# Shaping a minibinder for a P-II family nitrogen regulator

A methionine on an accessible β-strand marks the binding site of this target, a P-II family nitrogen regulator. The strand offers its backbone for pairing, while a helix and several loops supply the surrounding surface. All structures and binding effects described here are computed, and none has been measured.

Target sequence: MKKIEAFIRPEKLEDIKEIMEELKLNGLSIMQVMGCGNQKGWTEFVRGAEVDYNFLTKIKIELFVTDHQSEAVISAIIKKAYTGEYGDGKIFISDIQDAVRIRTGERGEDAIR

Starting minibinder, 88 residues: GSSPAMKVELPPRINAKDEDGDVVATLSYQVEADTDDLEEQKAVMREAVKKALEFLEGDALKAFFTKEQLEEGKKQVKAAGDEWLKNN

In silico complex, binder last:
């Protein structure tokens, strides 16, 4: 089993729904991450001084998939999230040893469906 | 990657569930800032709440959550932001 963590542009989130339906995936975690960086963004006054803020708004999605599905899912995310510009995001892939559904005690692939 | 000087997870956590009660989609919010100046952190929090409300009103989340869930989420994000600002 694999955990897939993808950081993508917010406007690409609807396209992830299509992937979920086409590949019959369940269990999507969505986090909006907002961070301050050095890129130009918006301006605010703090104690009478002008301060420039750069918010980077990203969406982190988290999916759990079977080993069999993992390459298809990764390829689909890349295809949907791609623009060719800086900030298209990243995908992190890690191994998951096992999974358990607390309610039923189901294990492995049955727990991630 | 260094740890940010401010890292705040805002409620709400919104869960969409299937017929078996299993969570099939979850939405959460995280605010990060590299500054340790409290007044700058407050400005970051105000902008983060504004951006979260804009995202909750947009079309992207409608694919995963109901209108009722998104409306409740907006109320909770605003309340959490207001509470954080009051306490800091």
């Amino acid at each position: 089993m694999k955990k897939i963590e993808a950081f993508i542009r917010p406007e690409k989130l609807e396209d992830i729904k299509e992937i979920m339906e086409e590949l019959k995936l369940n269990g999507l975690s969505i986090m909006q991450v907002m961070g301050c960086g050095n890129q130009k963004g918006w301006t605010e006054f703090v104690r009478g001084a002008e301060v420039d803020y750069n918010f980077l708004t990203k969406i982190k999605i988290e999916l759990f998939v079977t080993d069999h599905q993992s390459e298809a899912v990764i390829s689909a995310i890349i295809k949907k999230a791609y623009t060719g510009e800086y900030g298209d995001g990243k995908i992190f892939i890690s191994d998951i040893q096992d999974a358990v559904r607390i309610r039923t005690g189901e294990r492995g692939e049955d727990a991630i469906r | 990657g260094s740890s940010p000087a401010m890292k705040v997870e805002l409620p709400p956590r919104i869960n969409a569930k299937d017929e078996d009660g299993d969570v099939v989609a979850t939405l959460s919010y995280q605010v990060e800032a590299d500054t340790d100046d409290l007044e700058e952190q407050k400005a970051v929090m105000r902008e983060a709440v504004k951006k979260a409300l804009e995202f909750l009103e947009g079309d992207a989340l409608k694919a995963f959550f109901t209108k009722e869930q998104l409306e409740e989420g907006k109320k909770q994000v605003k309340a959490a932001g207001d509470e954080w600002l009051k306490n800091n």

At the start, binder strand 3 pairs with the target backbone from G27 to that methionine, M34. Binder helix 1 lies against target M34, W42, Y53 and F55, and helix 2 meets target L13 and K17. Each trial modifies the best design so far.

## Trial 1. E to A at position 39

The E to A substitution at position 39 is predicted to leave affinity about the same. Binder E39, in helix 1, only grazes target V46 and R47, and alanine makes no lasting contact, so the glutamate seems to contribute little. Binder K51 picks up a contact with target M34, but the starting design stays in place.

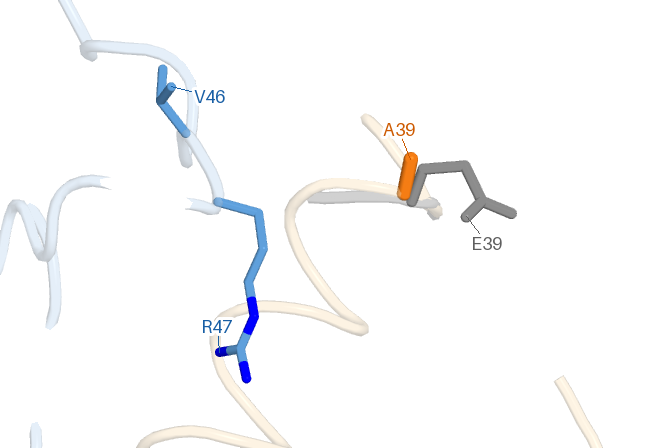
E to A at binder position 39, with the old side chain in gray, the new one in orange and target V46 and R47 in blue. Dashes in these pictures mark polar contacts in a single prediction; only those that persist from model to model count as bonds in the text.

## Trial 2. A to W at position 60

Given A to W at position 60, binding is expected to weaken. Binder A60, in helix 2, rests against target L13, whereas the tryptophan variant cannot be placed on the target with confidence. An indole ring probably needs more room than these facing helices allow. Alanine is retained.

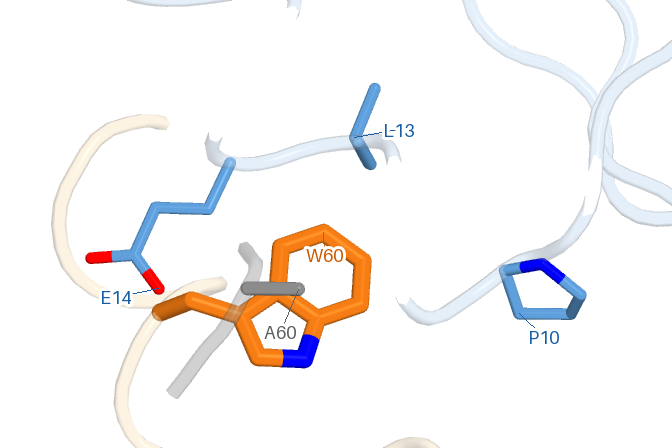
A to W at binder position 60, with target P10, L13 and E14.

## Trial 3. K to A at position 74

For K to A at position 74, the predicted outcome is essentially no change in affinity. Neither residue makes a persistent target contact from this spot in binder helix 3, which likely explains why the charge is dispensable. The substitution is not kept.

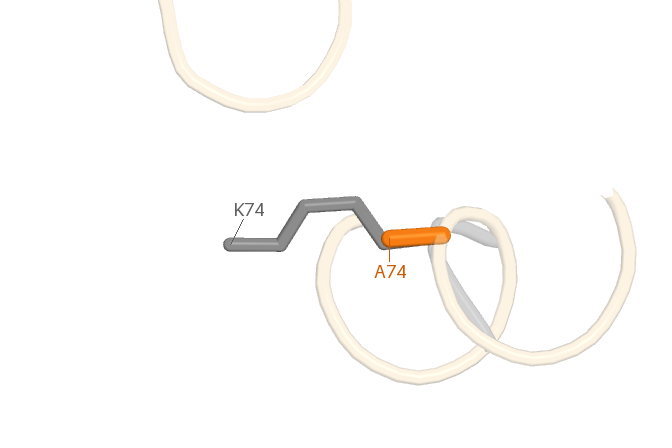
K to A at binder position 74, with no target residue near enough to be drawn.

## Trial 4. A to S at position 60

The variant with A to S at position 60 is modelled to bind on par with the best design so far. Alanine's packing against target L13 gives way to glancing contacts with target P10, E11, L13 and E14, and binder D22 loses its salt bridge to target R101. Set beside the tryptophan result, this suggests that size matters more here than polarity. Alanine stays.

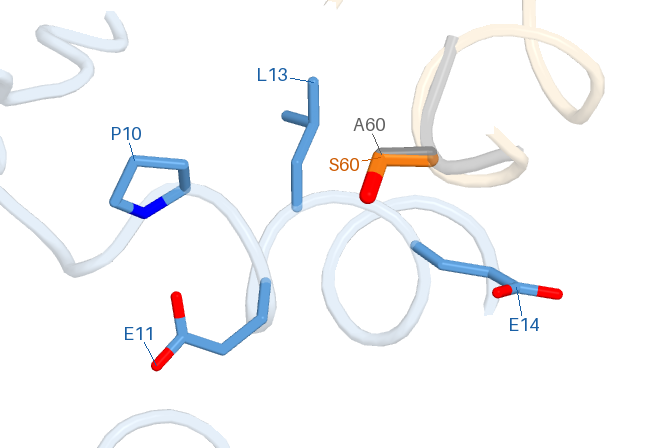
A to S at binder position 60, with target P10, E11, L13 and E14.

## Trial 5. Q to V at position 30

The Q to V substitution at position 30 leaves predicted affinity largely intact. Both residues sit against target M31 and form backbone hydrogen bonds with target Q32 and M34. Valine suits a β-strand, but here it appears only to reproduce what glutamine does, and it is not adopted.

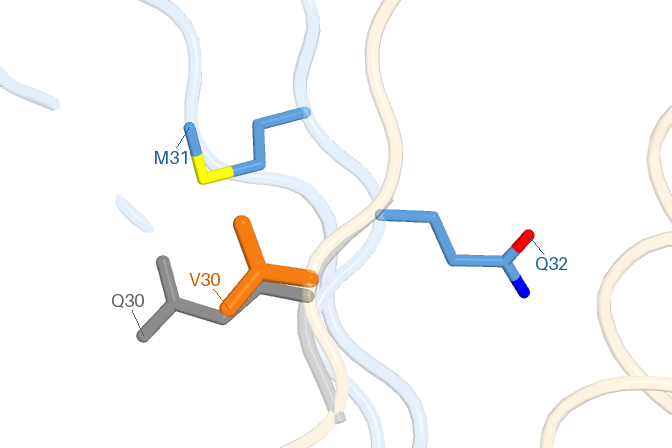
Q to V at binder position 30, with target M31 and Q32.

## Trial 6. D to L at position 34

Given D to L at position 34, expected binding is roughly unaltered. This binder loop position merely brushes target C36 with either side chain, so leucine probably finds too little surface to bury. Aspartate remains.

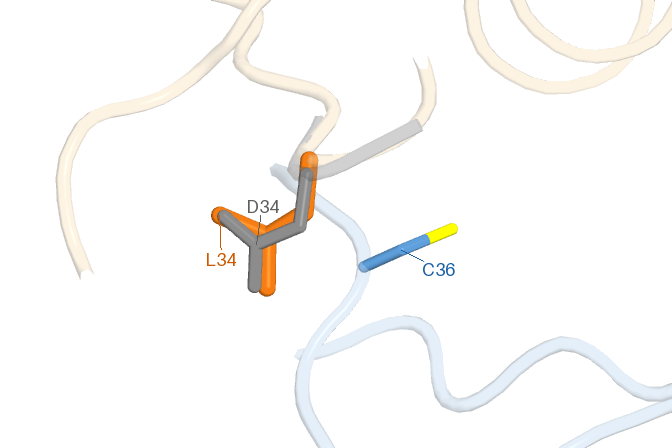
D to L at binder position 34, with target C36.

## Trial 7. E to I at position 47 and A to S at position 63

For E to I at position 47 with A to S at position 63, the prediction is little change in affinity. In binder helix 1, E47 lies against target W42 and F55, while isoleucine keeps only the F55 contact. In helix 2, serine preserves alanine's packing and backbone hydrogen bond with target K17. The largely conserved contacts fit the outcome, though opposing effects could cancel. Neither substitution is kept.

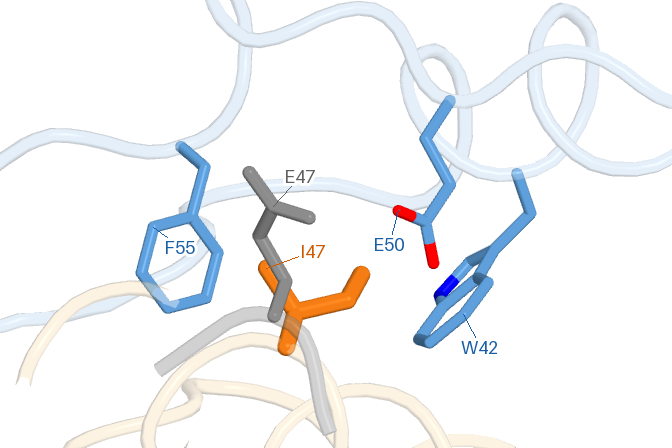
E to I at binder position 47, with target W42, E50 and F55.

## Trial 8. E to L at position 32

The variant with E to L at position 32 is predicted to bind better than the best design so far. Binder E32, in strand 3, pairs through its backbone with target M34. Leucine keeps that pairing, extends it to target C36 and settles against target V33, while binder F55 gains a contact with target L13. A nonpolar side chain plausibly suits the valine better than a carboxylate does, helping this end of the strand lie close. L32 is carried forward.

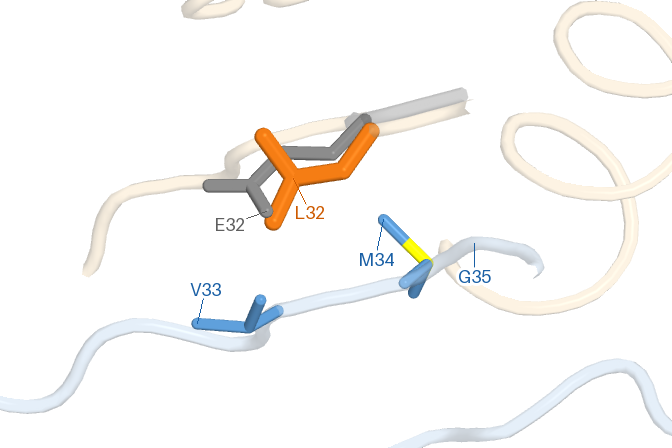
E to L at binder position 32, with target V33, M34 and G35.

## Trial 9. T to F at position 26 and A to Y at position 33

Together, T to F at position 26 and A to Y at position 33 severely compromise predicted affinity. In binder strand 3, T26 forms backbone hydrogen bonds with target L28 and I30, and A33 lightly touches target C36. With both replaced, no reliable binding arrangement emerges. Either aromatic ring might crowd the paired strands, but their effects cannot be separated. Both are dropped.

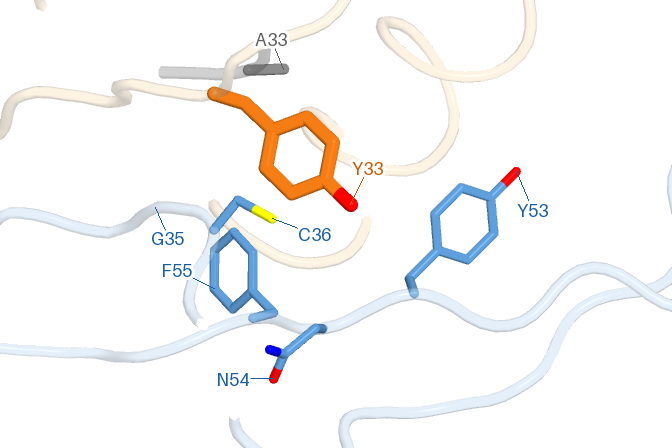
A to Y at binder position 33, with target G35, C36, Y53, N54 and F55.

## Trial 10. D to E at position 22 and A to V at position 25

Given D to E at position 22 and A to V at position 25, binding is expected to stay much the same. Either acid in the binder loop forms a salt bridge with target R103. In strand 3, valine turns alanine's faint touch on target L28 into packing against L28 and I30. However, binder V24 loses its backbone hydrogen bond to target G27, and binder F65 loses its packing against target I30. Gains and losses may balance, and the pair is set aside.

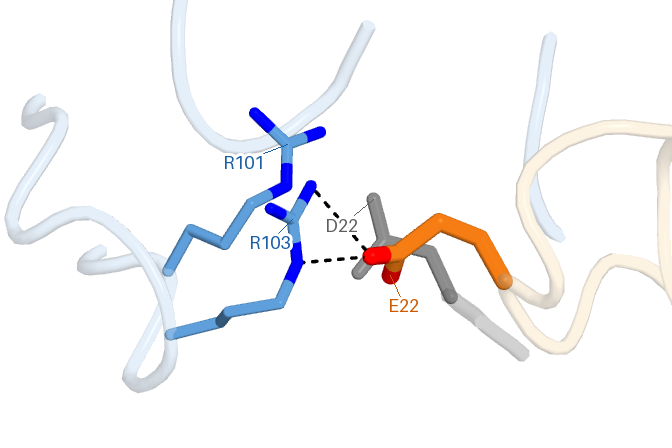
D to E at binder position 22, with target R101 and R103.

## Trial 11. S to R at position 28

For S to R at position 28, the predicted outcome is a loss of affinity. The backbone hydrogen bonds from this strand 3 position to target I30 and Q32 survive. The losses are in helix 1, where binder K51 no longer rests on target F55, nor binder A52 on target M34. Accommodating the long, charged arginine may shift the binder enough to loosen that helix. Serine is retained.

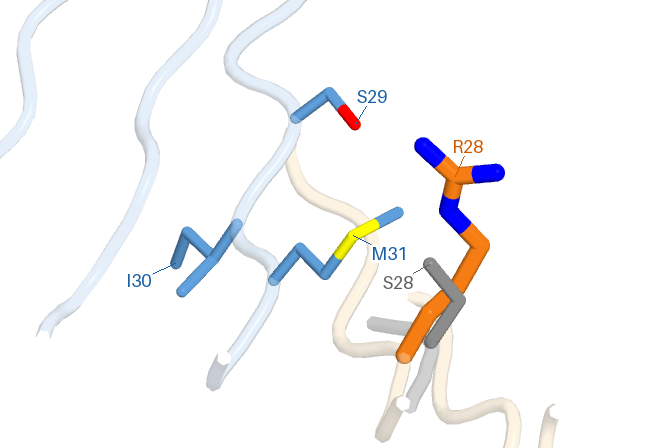
S to R at binder position 28, with target S29, I30 and M31.

## Trial 12. S to V at position 28 and D to Y at position 59

The variant with S to V at position 28 and D to Y at position 59 is computed to bind far worse than the best design so far. Beforehand, binder S28 pairs with target I30 and Q32, and D59 in binder helix 2 skims target E14. The new complex is too uncertain for its contacts to explain the loss. A preference for serine would fit both trials at position 28, but the tyrosine could equally be responsible. Neither is kept.

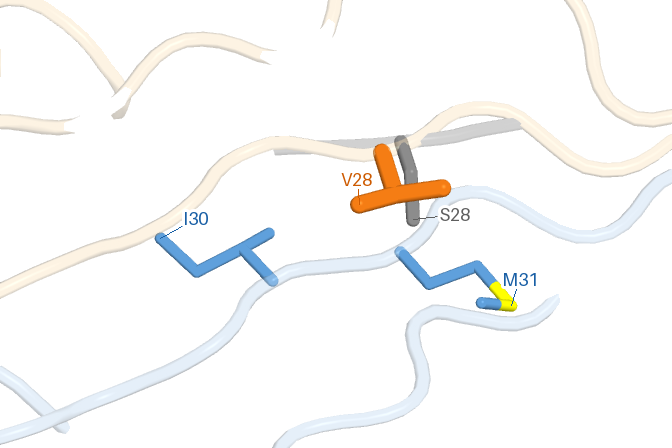
S to V at binder position 28, with target I30 and M31.

## Trial 13. E to L at position 47 and L to Q at position 61

Combining E to L at position 47 with L to Q at position 61 sharply reduces predicted affinity. Binder E47 lies against target F55, and L61 in binder helix 2 against target L13, but the variant has no dependable placement. Since isoleucine is tolerated at position 47 in trial 7, a polar amide in the nonpolar patch around target L13 is the likelier cause, although no variant isolates it. Both substitutions are discarded.

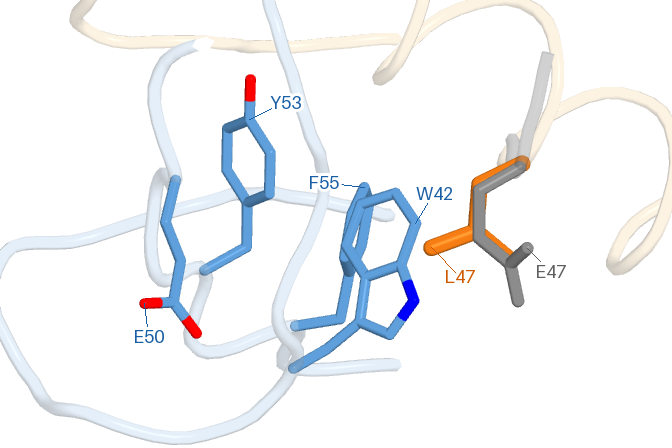
E to L at binder position 47, with target W42, E50, Y53 and F55.

## Trial 14. Y to Q at position 29

Given Y to Q at position 29, binding is expected to improve. Binder Y29, in strand 3, lies against target Q32 and M34. Glutamine keeps the methionine contact and forms a hydrogen bond with target Q32. Its flexible amide, able to donate and accept hydrogen bonds, may complement the target glutamine better than an aromatic ring does. Q29 joins L32 in the best design so far.

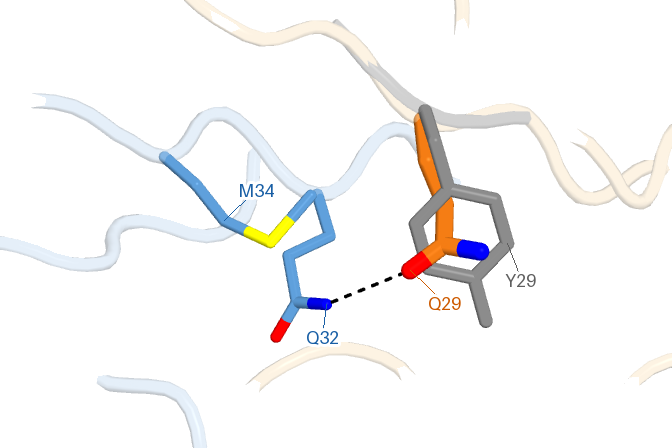
Y to Q at binder position 29, with target Q32 and M34.

## Trial 15. Q to I at position 30 and D to K at position 34

For Q to I at position 30 with D to K at position 34, no appreciable change in affinity is predicted. Isoleucine preserves the strand pairing and the contact with target M31, and also reaches target V33. Lysine, like aspartate, only grazes target C36. Binder E40 gains packing against target Y53 as well, and the contacts do not explain why these additions bring no benefit. The pair is not adopted.

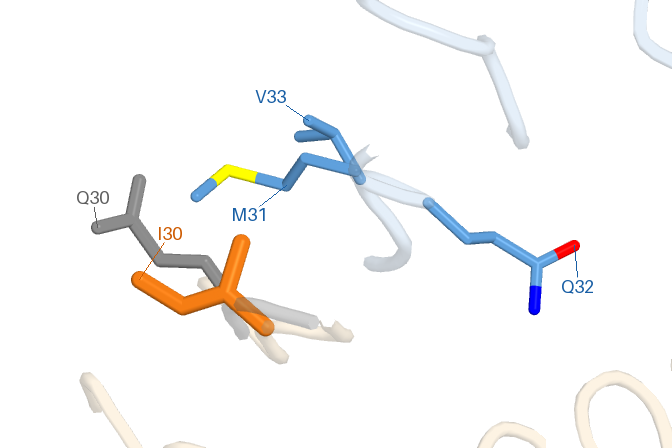
Q to I at binder position 30, with target M31, Q32 and V33.

## Trial 16. E to K at position 40

The variant with E to K at position 40 is modelled to bind about as well as the best design so far. Glutamate in binder helix 1 scarcely reaches target Y53, whereas lysine lies against both W42 and Y53 of the target. Lysine's long chain can suit aromatic rings, but contact with this target loop apparently adds little. Glutamate stays.

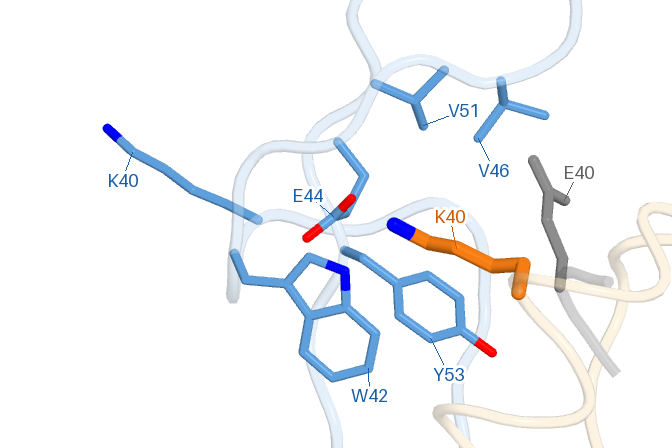
E to K at binder position 40, with target residues including W42, E44 and Y53.

## Trial 17. D to Q at position 20 and A to T at position 52

Together, D to Q at position 20 and A to T at position 52 boost predicted affinity. Binder loop position 20 has only marginal contact with target R103, before and after. In helix 1, threonine trades alanine's packing against target M34 for a hydrogen bond to target Q32, while binder Q29 gives up its own bond to that residue. The new hydroxyl is a plausible source of the gain, but neither substitution is tested alone. Both are carried forward.

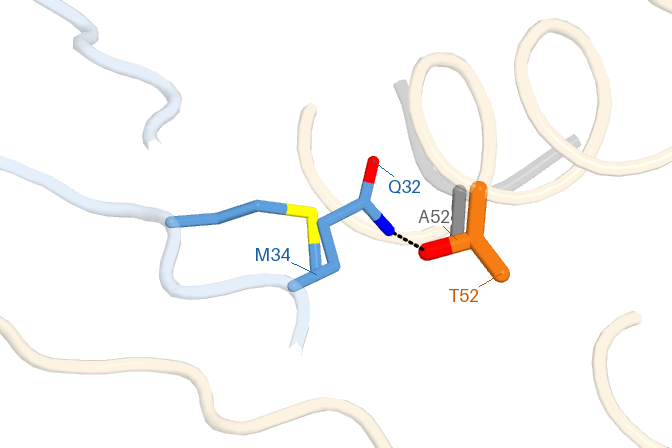
A to T at binder position 52, with target Q32 and M34.

## Trial 18. L to R at position 27

Given L to R at position 27, expected binding is greatly diminished. Arginine in binder strand 3 keeps leucine's contact with target I30 and adds a hydrogen bond to target Q32. That glutamine, however, loses its hydrogen bond with binder T52 and its packing with binder Q29. New contacts from binder Q30, L32 and T52 to target M31, V33 and M34, respectively, do not compensate. Arginine probably competes for target Q32 while bringing charge into a nonpolar patch. Leucine is retained.

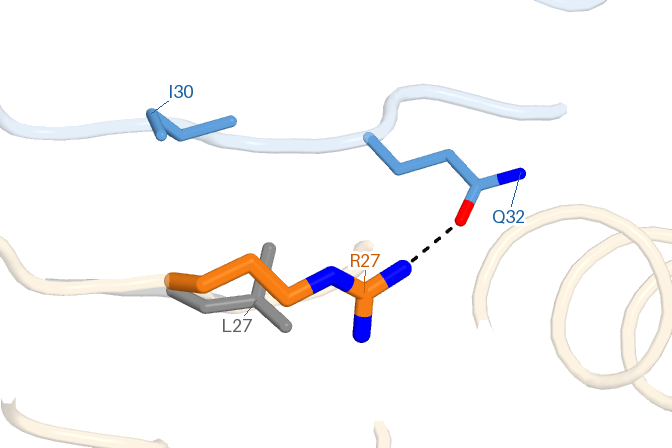
L to R at binder position 27, with target I30 and Q32.

## The final design and what the target favors

The best design overall comes from trial 17 and carries D to Q at position 20, Y to Q at position 29, E to L at position 32 and A to T at position 52. It is predicted to bind far better than the start, with a confidently modelled interface.

Final sequence: GSSPAMKVELPPRINAKDEQGDVVATLSQQVLADTDDLEEQKAVMREAVKKTLEFLEGDALKAFFTKEQLEEGKKQVKAAGDEWLKNN

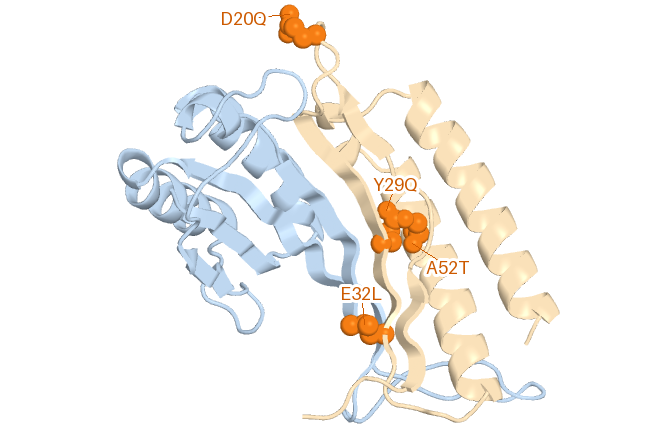
The final complex, with the target in pale blue, the binder in pale orange and side chains that differ from the start as orange spheres.

The predictions favor a binder strand that pairs through positions 24, 26, 28, 30 and 32 with the target backbone from G27 to C36. Leucine is preferred to glutamate at binder position 32, where the extended pairing persists in the final complex although the packing against target V33 does not. Target Q32 appears to suit neutral polar partners, here binder Q29 and T52, the latter tested only alongside Q20.

Around the strand, the favored design keeps nonpolar side chains: binder L27, F64 and F65 against target I30, binder F55, A60 and F64 against target L13, and binder A48 against target M34. An acid at binder position 22 meets target R101 and R103.

The predictions argue against arginine at binder positions 27 and 28 and against bulk at position 60. More tentatively, because the evidence comes from paired substitutions, they discourage aromatic rings at binder positions 26, 33 and 59, valine at 28 and a polar residue at 61. The substitutions tried at binder positions 30, 34, 39, 40 and 74 make little predicted difference, even where they add contacts.